# Mutating an antibody Fv against metallothionein

The starting Fv covered a patch of metallothionein made of short strands and cysteine-bearing loops, where exposed backbone lay beside nonpolar side chains. All structures and binding effects described here were computed, and none was measured.

Target sequence: MAATIQLNSVITCPNCGFQKEEEMPTNACQYFYECEACKTTLKPLAGDCCVFCSYGTVKCPPIQQGSSCCG

Starting design: VH: QVQLQQSGAEVKKPGESLKISCKGSGYSFTKSNIGWVRQMPGKGLEWMGIILLKISLTRYSPSFQGQVTISADKSISTAYMQWSSLKASDTAMYYCARQDPYIDDDDDDEDEDDGFIWGQGTMVTVSS VL: DIQMTQSPSTLSASVGDRVTITCRASQSVNRFLAWYQQKPGKAPKLLIYQASSLASGVPSRFSGSESGTEFTLTISSLQPDDFATYYCQQYLLYPRTFGQGTKLEIK

Folding the sequences together gives this model.
Amino acid sequence: MAATIQLNSVITCPNCGFQKEEEMPTNACQYFYECEACKTTLKPLAGDCCVFCSYGTVKCPPIQQGSSCCG
Amino acid sequence: QVQLQQSGAEVKKPGESLKISCKGSGYSFTKSNIGWVRQMPGKGLEWMGIILLKISLTRYSPSFQGQVTISADKSISTAYMQWSSLKASDTAMYYCARQDPYIDDDDDDEDEDDGFIWGQGTMVTVSS
Amino acid sequence: DIQMTQSPSTLSASVGDRVTITCRASQSVNRFLAWYQQKPGKAPKLLIYQASSLASGVPSRFSGSESGTEFTLTISSLQPDDFATYYCQQYLLYPRTFGQGTKLEIK
């Protein structure tokens, strides 16, 4: 079955636990993300190419579409 | 040793206020978050809410929003839950637990499963 | 909110049996699932985190697995000490919801 590409992901800050729903870039993987609550700059975990793959409920759009690592 | 020590059992009447405590020791208190869980007699576990200690922000389960207040005093490493007016239906065991913001298995934070440490519970009985 | 549906509600088994307990999540929880053991009058004790990682000090007869949104706790050879109630919990999103629980009774 074909899957609809999801653009919204809830990201959890690993430093403070704040959760925020974000609309992900459709054509790029986001490597840096600043938590708006604690101001920590997040980077992907080893093996992941974007912060949404590491800390979000939904992987970034390029990964959903079958691309390999996007960074 | 990481521990969460909760205040003692309470017997109250409907309409009375109550504040119960959860004191953390053996770690830097703001390193982890504190969540609260209700267990009604003979029933399952219910997640009530969490305080995010580094940013002093609370999040509640919709079922408990407006029903209780979660707070903390970082200077004494203590989290609290309080009711302004108890109901008989508030009779339950109340647990606090560390709920780490960290959700990855690769971190070198040496005590990864310590983010699931529970207090011993506080029994609250509310009856006429 | 993510709903966790746990089955069975009650399970009776004998010492030495292999038992399984299942939780199904209403949506993906991206392996952020924990299993707890609770004995009467005691706080829950962590058994498994991240779906399949064994918590410190937990006997190796306990294991967890994930297939899609279905999670399984397995006790490979039931011991008398395993009489308890078991809960799953997702910890991906707030509220961090629990399953309804499974009471394991030893015959």

Numbering is sequential along each chain. Binder residues carry VH or VL, and unprefixed residues belong to the target.

CDR-H2 lay over target N15 to F18, reaching A37 and C38. CDR-L3 hydrogen-bonded to G17 and Q19 and rested against V10 and T57. Each round mutated the baseline, the best design up to that point.

## Round 1: VH L52I + VL Y94G

VH L52 lay against G17, while VL Y94 hydrogen-bonded to the G17 backbone and, through its own backbone, to Q19. The pair gave a large predicted loss. In a different pose, the isoleucine met C16 and the glycine made no lasting contact. Removing the tyrosine ring may have cost an anchor.

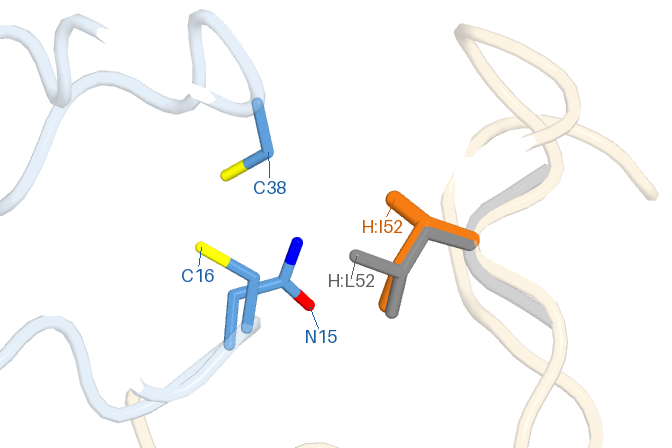
VH L52I near target N15, C16 and C38 (blue), with the old binder overlaid on the new pose, the old side chain gray and the new one orange. Throughout, dashed lines are the polar contacts of just the one model drawn; a bond that most other predictions lack is treated as absent in the text.

## Round 2: VH I55S + VL Y94T

VH I55 nestled among C16, F18, A37 and C38, and VL Y94 held G17 and Q19. A large predicted loss followed. The Fv bound differently, with serine reaching only C38 and threonine disengaged. Small polar side chains probably could not cover the same surface.

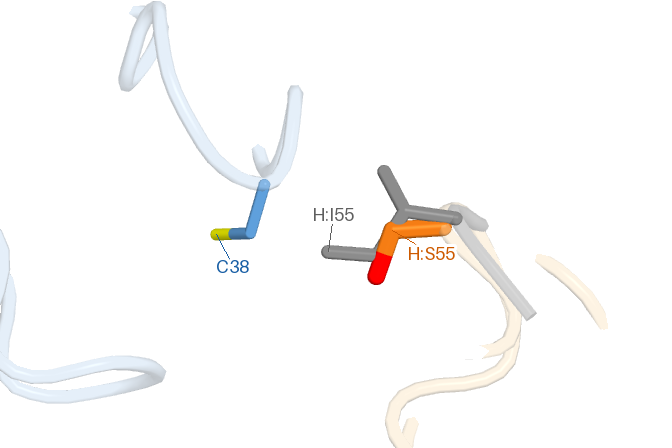
VH I55S beside target C38, with the old binder overlaid on the new pose.

## Round 3: VH L52W + VL L92R

VH L52 touched G17, while VL L92 leaned on T57 and bonded through its backbone to Q19. The predicted loss was large. No reliable pose emerged, so crowding by the bigger side chains was only a possible explanation.

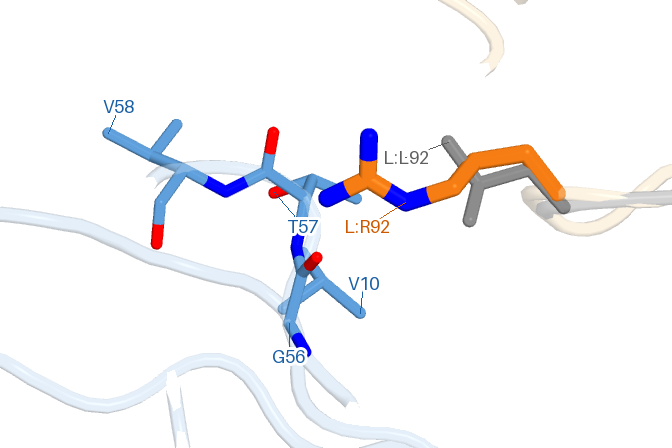
VL L92R overlaid on the earlier pose, near target V10, G56, T57 and V58.

## Round 4: VH P101I + VL L93E

VH P101 had no regular partner, whereas VL L93 covered V10 and T57. This variant showed a predicted loss. In a new pose, the isoleucine met F18 and the glutamate grazed N15 and C16. A carboxylate likely suited the methyl groups of V10 and T57 poorly.

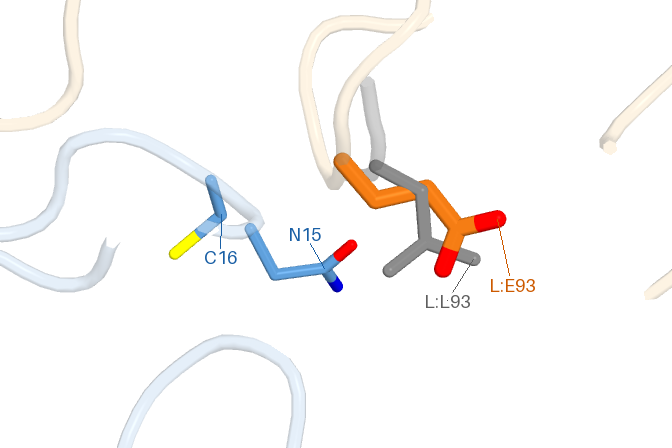
VL L93E near target N15 and C16, with the old binder overlaid on the new pose.

## Round 5: VH P101Y + VL L92I

VH P101 made no lasting contact, and VL L92 engaged Q19 and T57. Together the mutations brought a large predicted loss. The pose changed, leaving the tyrosine without a partner and the isoleucine just brushing T12. Proline restricts the backbone, so replacing it may have reshaped CDR-H3.

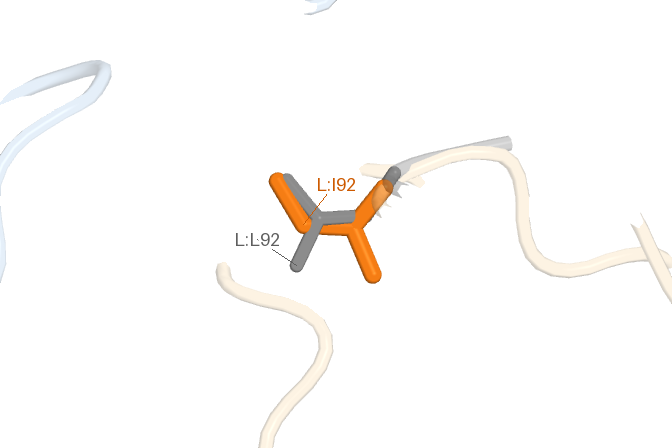
VL L92I, with the old binder overlaid on the new pose.

## Round 6: VH N33V + VH P101I

VH N33 hydrogen-bonded to the C16 backbone, while VH P101 lacked a consistent partner. The result was a large predicted loss. As the pose shifted, valine lost touch with the target and the new isoleucine only skimmed T57. VH K54 also left N15, and VH I55 left C16. Valine's side chain cannot hydrogen-bond, which plausibly loosened this region.

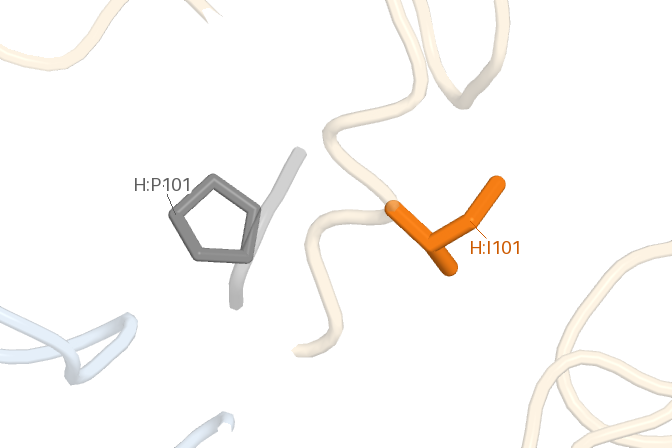
VH P101I, with the old binder overlaid on the new pose.

## Round 7: VH L52R + VH L57I

These leucines rested on G17 and F18, respectively. Replacing them produced a large predicted loss, with no dependable pose. A long, charged arginine may have fitted badly against G17, though the isoleucine could also have contributed.

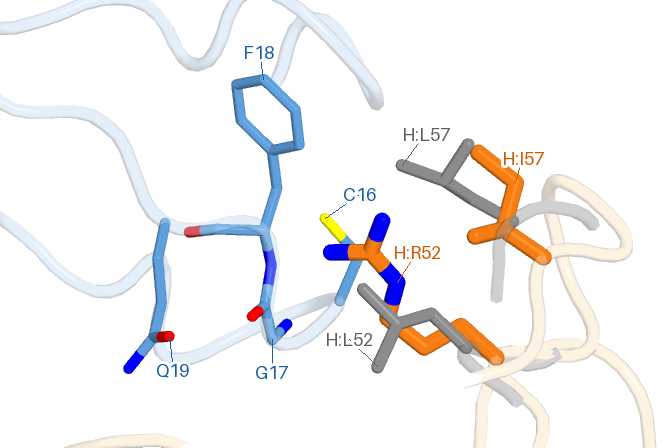
VH L52R + VH L57I with target C16, G17, F18 and Q19.

## Round 8: VH I55F + VH D104L

VH I55 occupied the patch around F18 and C38, and VH D104 had no persistent contact. The pair registered a large predicted loss. The Fv could not be placed with confidence, perhaps because a rigid ring was too bulky for that patch.

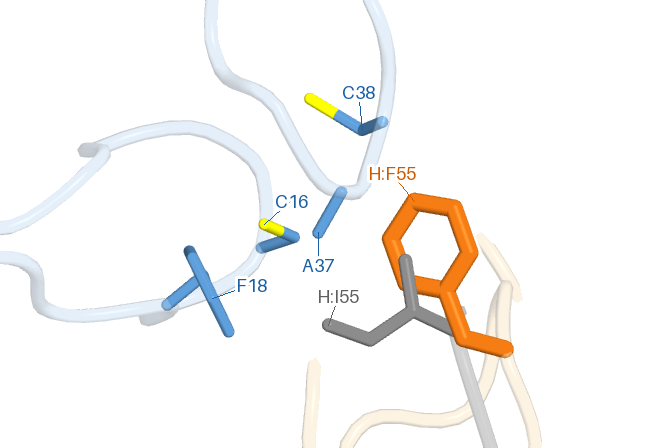
VH I55F with target C16, F18, A37 and C38.

## Round 9: VH L52G + VL Y94F

VH L52 and VL Y94 converged on G17, the tyrosine also holding Q19. The outcome was a large predicted loss, and the pose was uncertain. Removing both the leucine side chain and the tyrosine hydroxyl presumably left G17 unsupported.

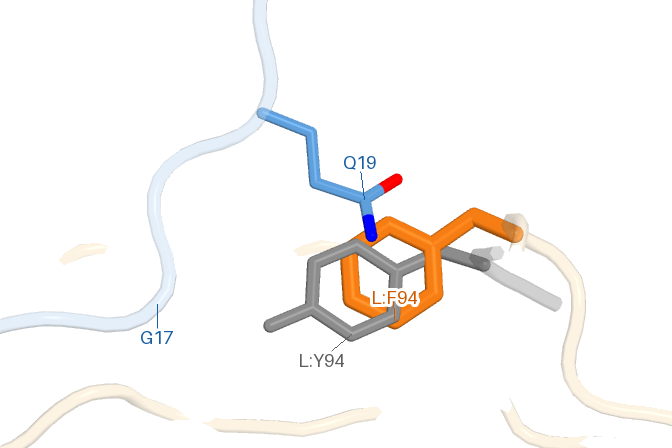
VL Y94F overlaid on the earlier pose, beside target G17 and Q19.

## Round 10: VH I55Y + VH R59M

VH I55 contacted C16, F18, A37 and C38, while VH R59 only grazed F18. These mutations led to a large predicted loss. As with phenylalanine, no trustworthy pose appeared, suggesting that the patch disfavored aromatic rings, although neither was tested alone.

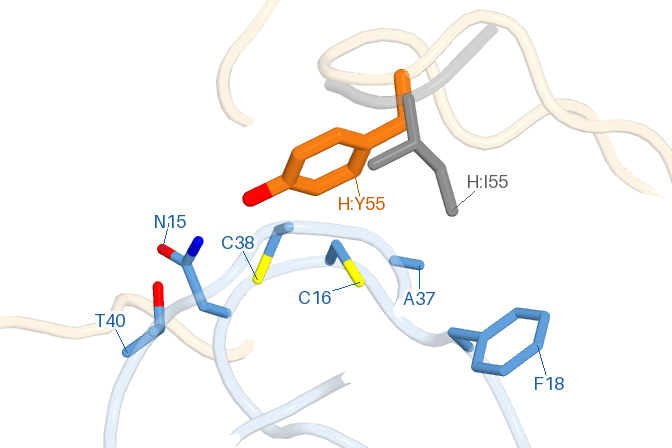
VH I55Y overlaid on the earlier pose, near target C16, F18, A37 and C38.

## Round 11: VH K54L + VL L92I

VH K54 lay against N15 and hydrogen-bonded to it, and VL L92 engaged Q19 and T57. This pair yielded a predicted gain and entered the baseline. The leucine gave up the hydrogen bond but covered N15 and C16, the isoleucine kept its predecessor's contacts, and VL Y94 settled against G17.

Added nonpolar contact may have helped, but neither mutation was isolated. VL L92I had also appeared in round 5, which suggested that VH P101Y was the problem there.

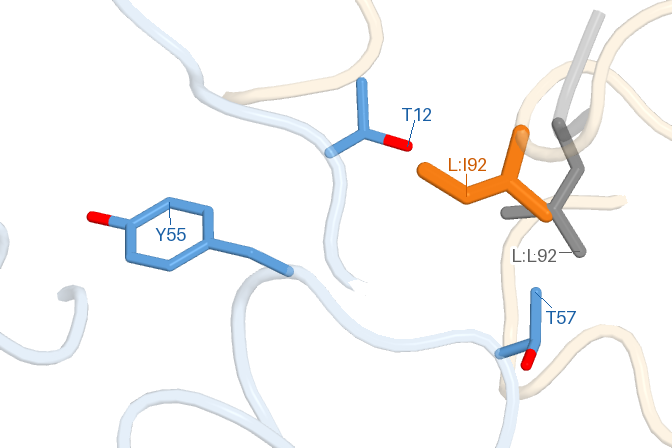
VL L92I with target T12, Y55 and T57.

## Round 12: VL S28K + VL F32L

In the new baseline, VL S28 hydrogen-bonded to the T57 backbone and VL F32 brushed S54 and G56. A predicted gain resulted, and both mutations were carried forward. Neither new residue kept a regular contact. Also lost were the bond from VH Y102 to the T12 backbone, a backbone-to-backbone bond between VL N30 and T57, and the salt bridge from VL R31 to D48. The contacts did not explain the gain.

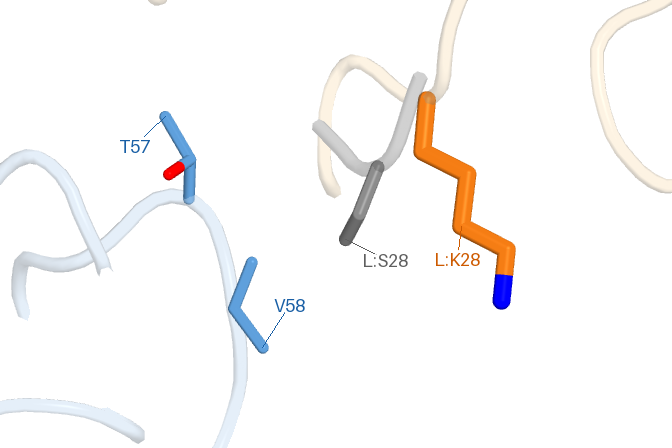
VL S28K with target T57 and V58.

## Round 13: VH L52I + VL L93K

VH L52 sat on G17, and VL L93 on V10 and T57. Against the updated baseline, the predicted loss was large. A different pose put isoleucine on T12 and lysine on N15. Either the altered branching or a charge beside V10 could have displaced the Fv.

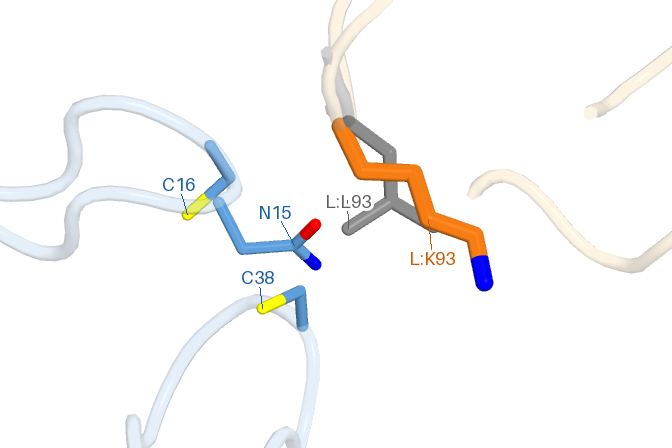
VL L93K near target N15, C16 and C38, with the old binder overlaid on the new pose.

## Round 14: VH Y102E + VL L93Y

VH Y102 spanned target T12, P14 and Y55, hydrogen-bonding to the Y55 backbone, while VL L93 covered V10 and T57. The variant suffered a large predicted loss and had no convincing pose. Glutamate probably could not replace the broad aromatic face.

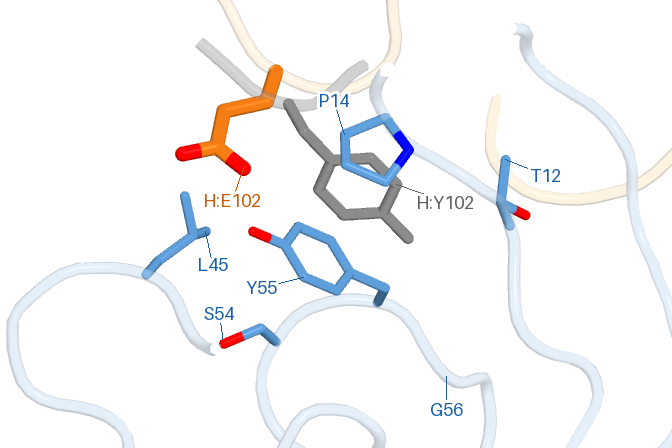
VH Y102E overlaid on the earlier pose, near target T12, P14 and Y55.

## Round 15: VH L54K + VL I92L

These mutations reversed round 11. VH L54 touched C16, and VL I92 engaged Q19 and T57. Predicted binding was essentially unchanged, so the baseline stayed. In a shifted pose, lysine had no stable partner, leucine met T12, and VL Y94 gained contact with G17. The earlier advantage may have depended on the original CDR-L1.

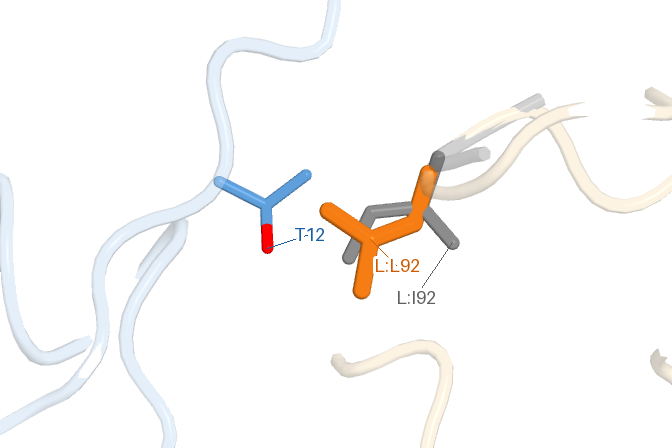
VL I92L beside target T12, with the old binder overlaid on the new pose.

## Round 16: VH R59Y + VL L93Y

VH R59 skimmed F18, and VL L93 lay against V10 and T57. The change came out as a large predicted loss. The pose slid, with VL Y93 on T12 and VH Y59 unengaged. VH N33 switched from C16 to N15, VH L52 moved from G17 to C16, VH L54 left C16, and VL N30 bonded to the S54 backbone. Tyrosine may have been too large for the site beside V10.

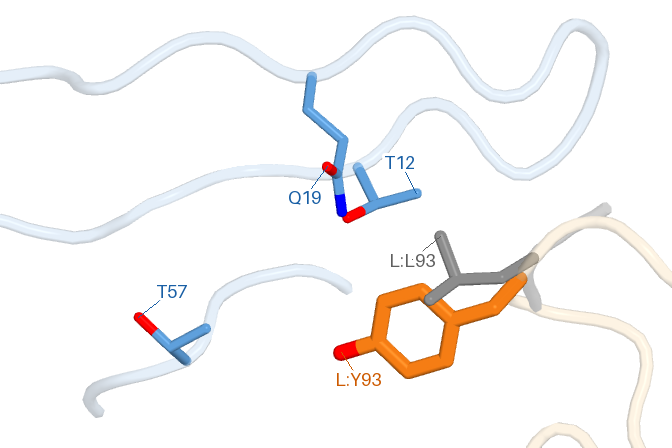
VL L93Y near target T12, Q19 and T57, with the old binder overlaid on the new pose.

## The resulting design

The best design came from round 12 and carried VH K54L + VL S28K + VL F32L + VL L92I. It showed a predicted gain over the start, with an interface modelled at moderate confidence.

Final design: VH: QVQLQQSGAEVKKPGESLKISCKGSGYSFTKSNIGWVRQMPGKGLEWMGIILLLISLTRYSPSFQGQVTISADKSISTAYMQWSSLKASDTAMYYCARQDPYIDDDDDDEDEDDGFIWGQGTMVTVSS VL: DIQMTQSPSTLSASVGDRVTITCRASQKVNRLLAWYQQKPGKAPKLLIYQASSLASGVPSRFSGSESGTEFTLTISSLQPDDFATYYCQQYILYPRTFGQGTKLEIK

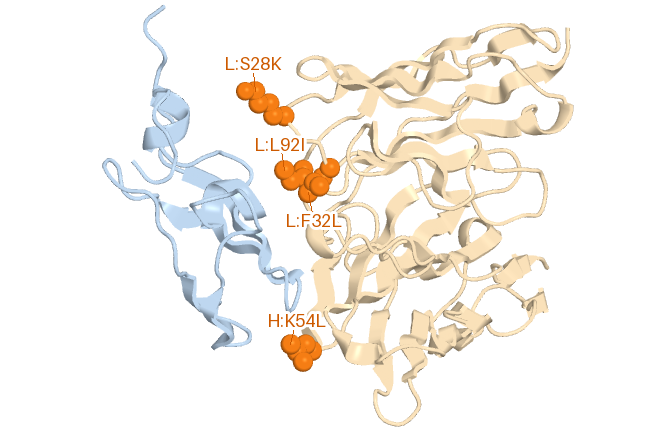
The whole final complex, with the target pale blue, the binder pale orange and the mutated side chains as orange spheres.

## What this target wants from a binder

The predictions favored aliphatic side chains of moderate size: VH L52 on G17, VH L57 on F18, VH I55 among C16, F18, A37 and C38, and VL L93 on V10 and T57.

Around these, they favored polar groups that meet exposed target backbone: VH N33 at C16, VL N30 at G56 and T57, VL Y94 at G17 and VH Y102 at Y55. Both tyrosines also supplied broad contact surfaces, and the CDR-L3 backbone bonded to Q19. There was more latitude at VH 54 (leucine or lysine) and VL 92 (isoleucine or leucine), while VL 28 and VL 32 needed no direct contact.

Because mutations came in pairs, each preference remains an inference. The predictions argued against replacing VH L52 or VL Y94, putting serine or a ring at VH 55, or placing a charge or tyrosine at VL 93. They also favored keeping VH P101, which may shape its loop without holding the target itself.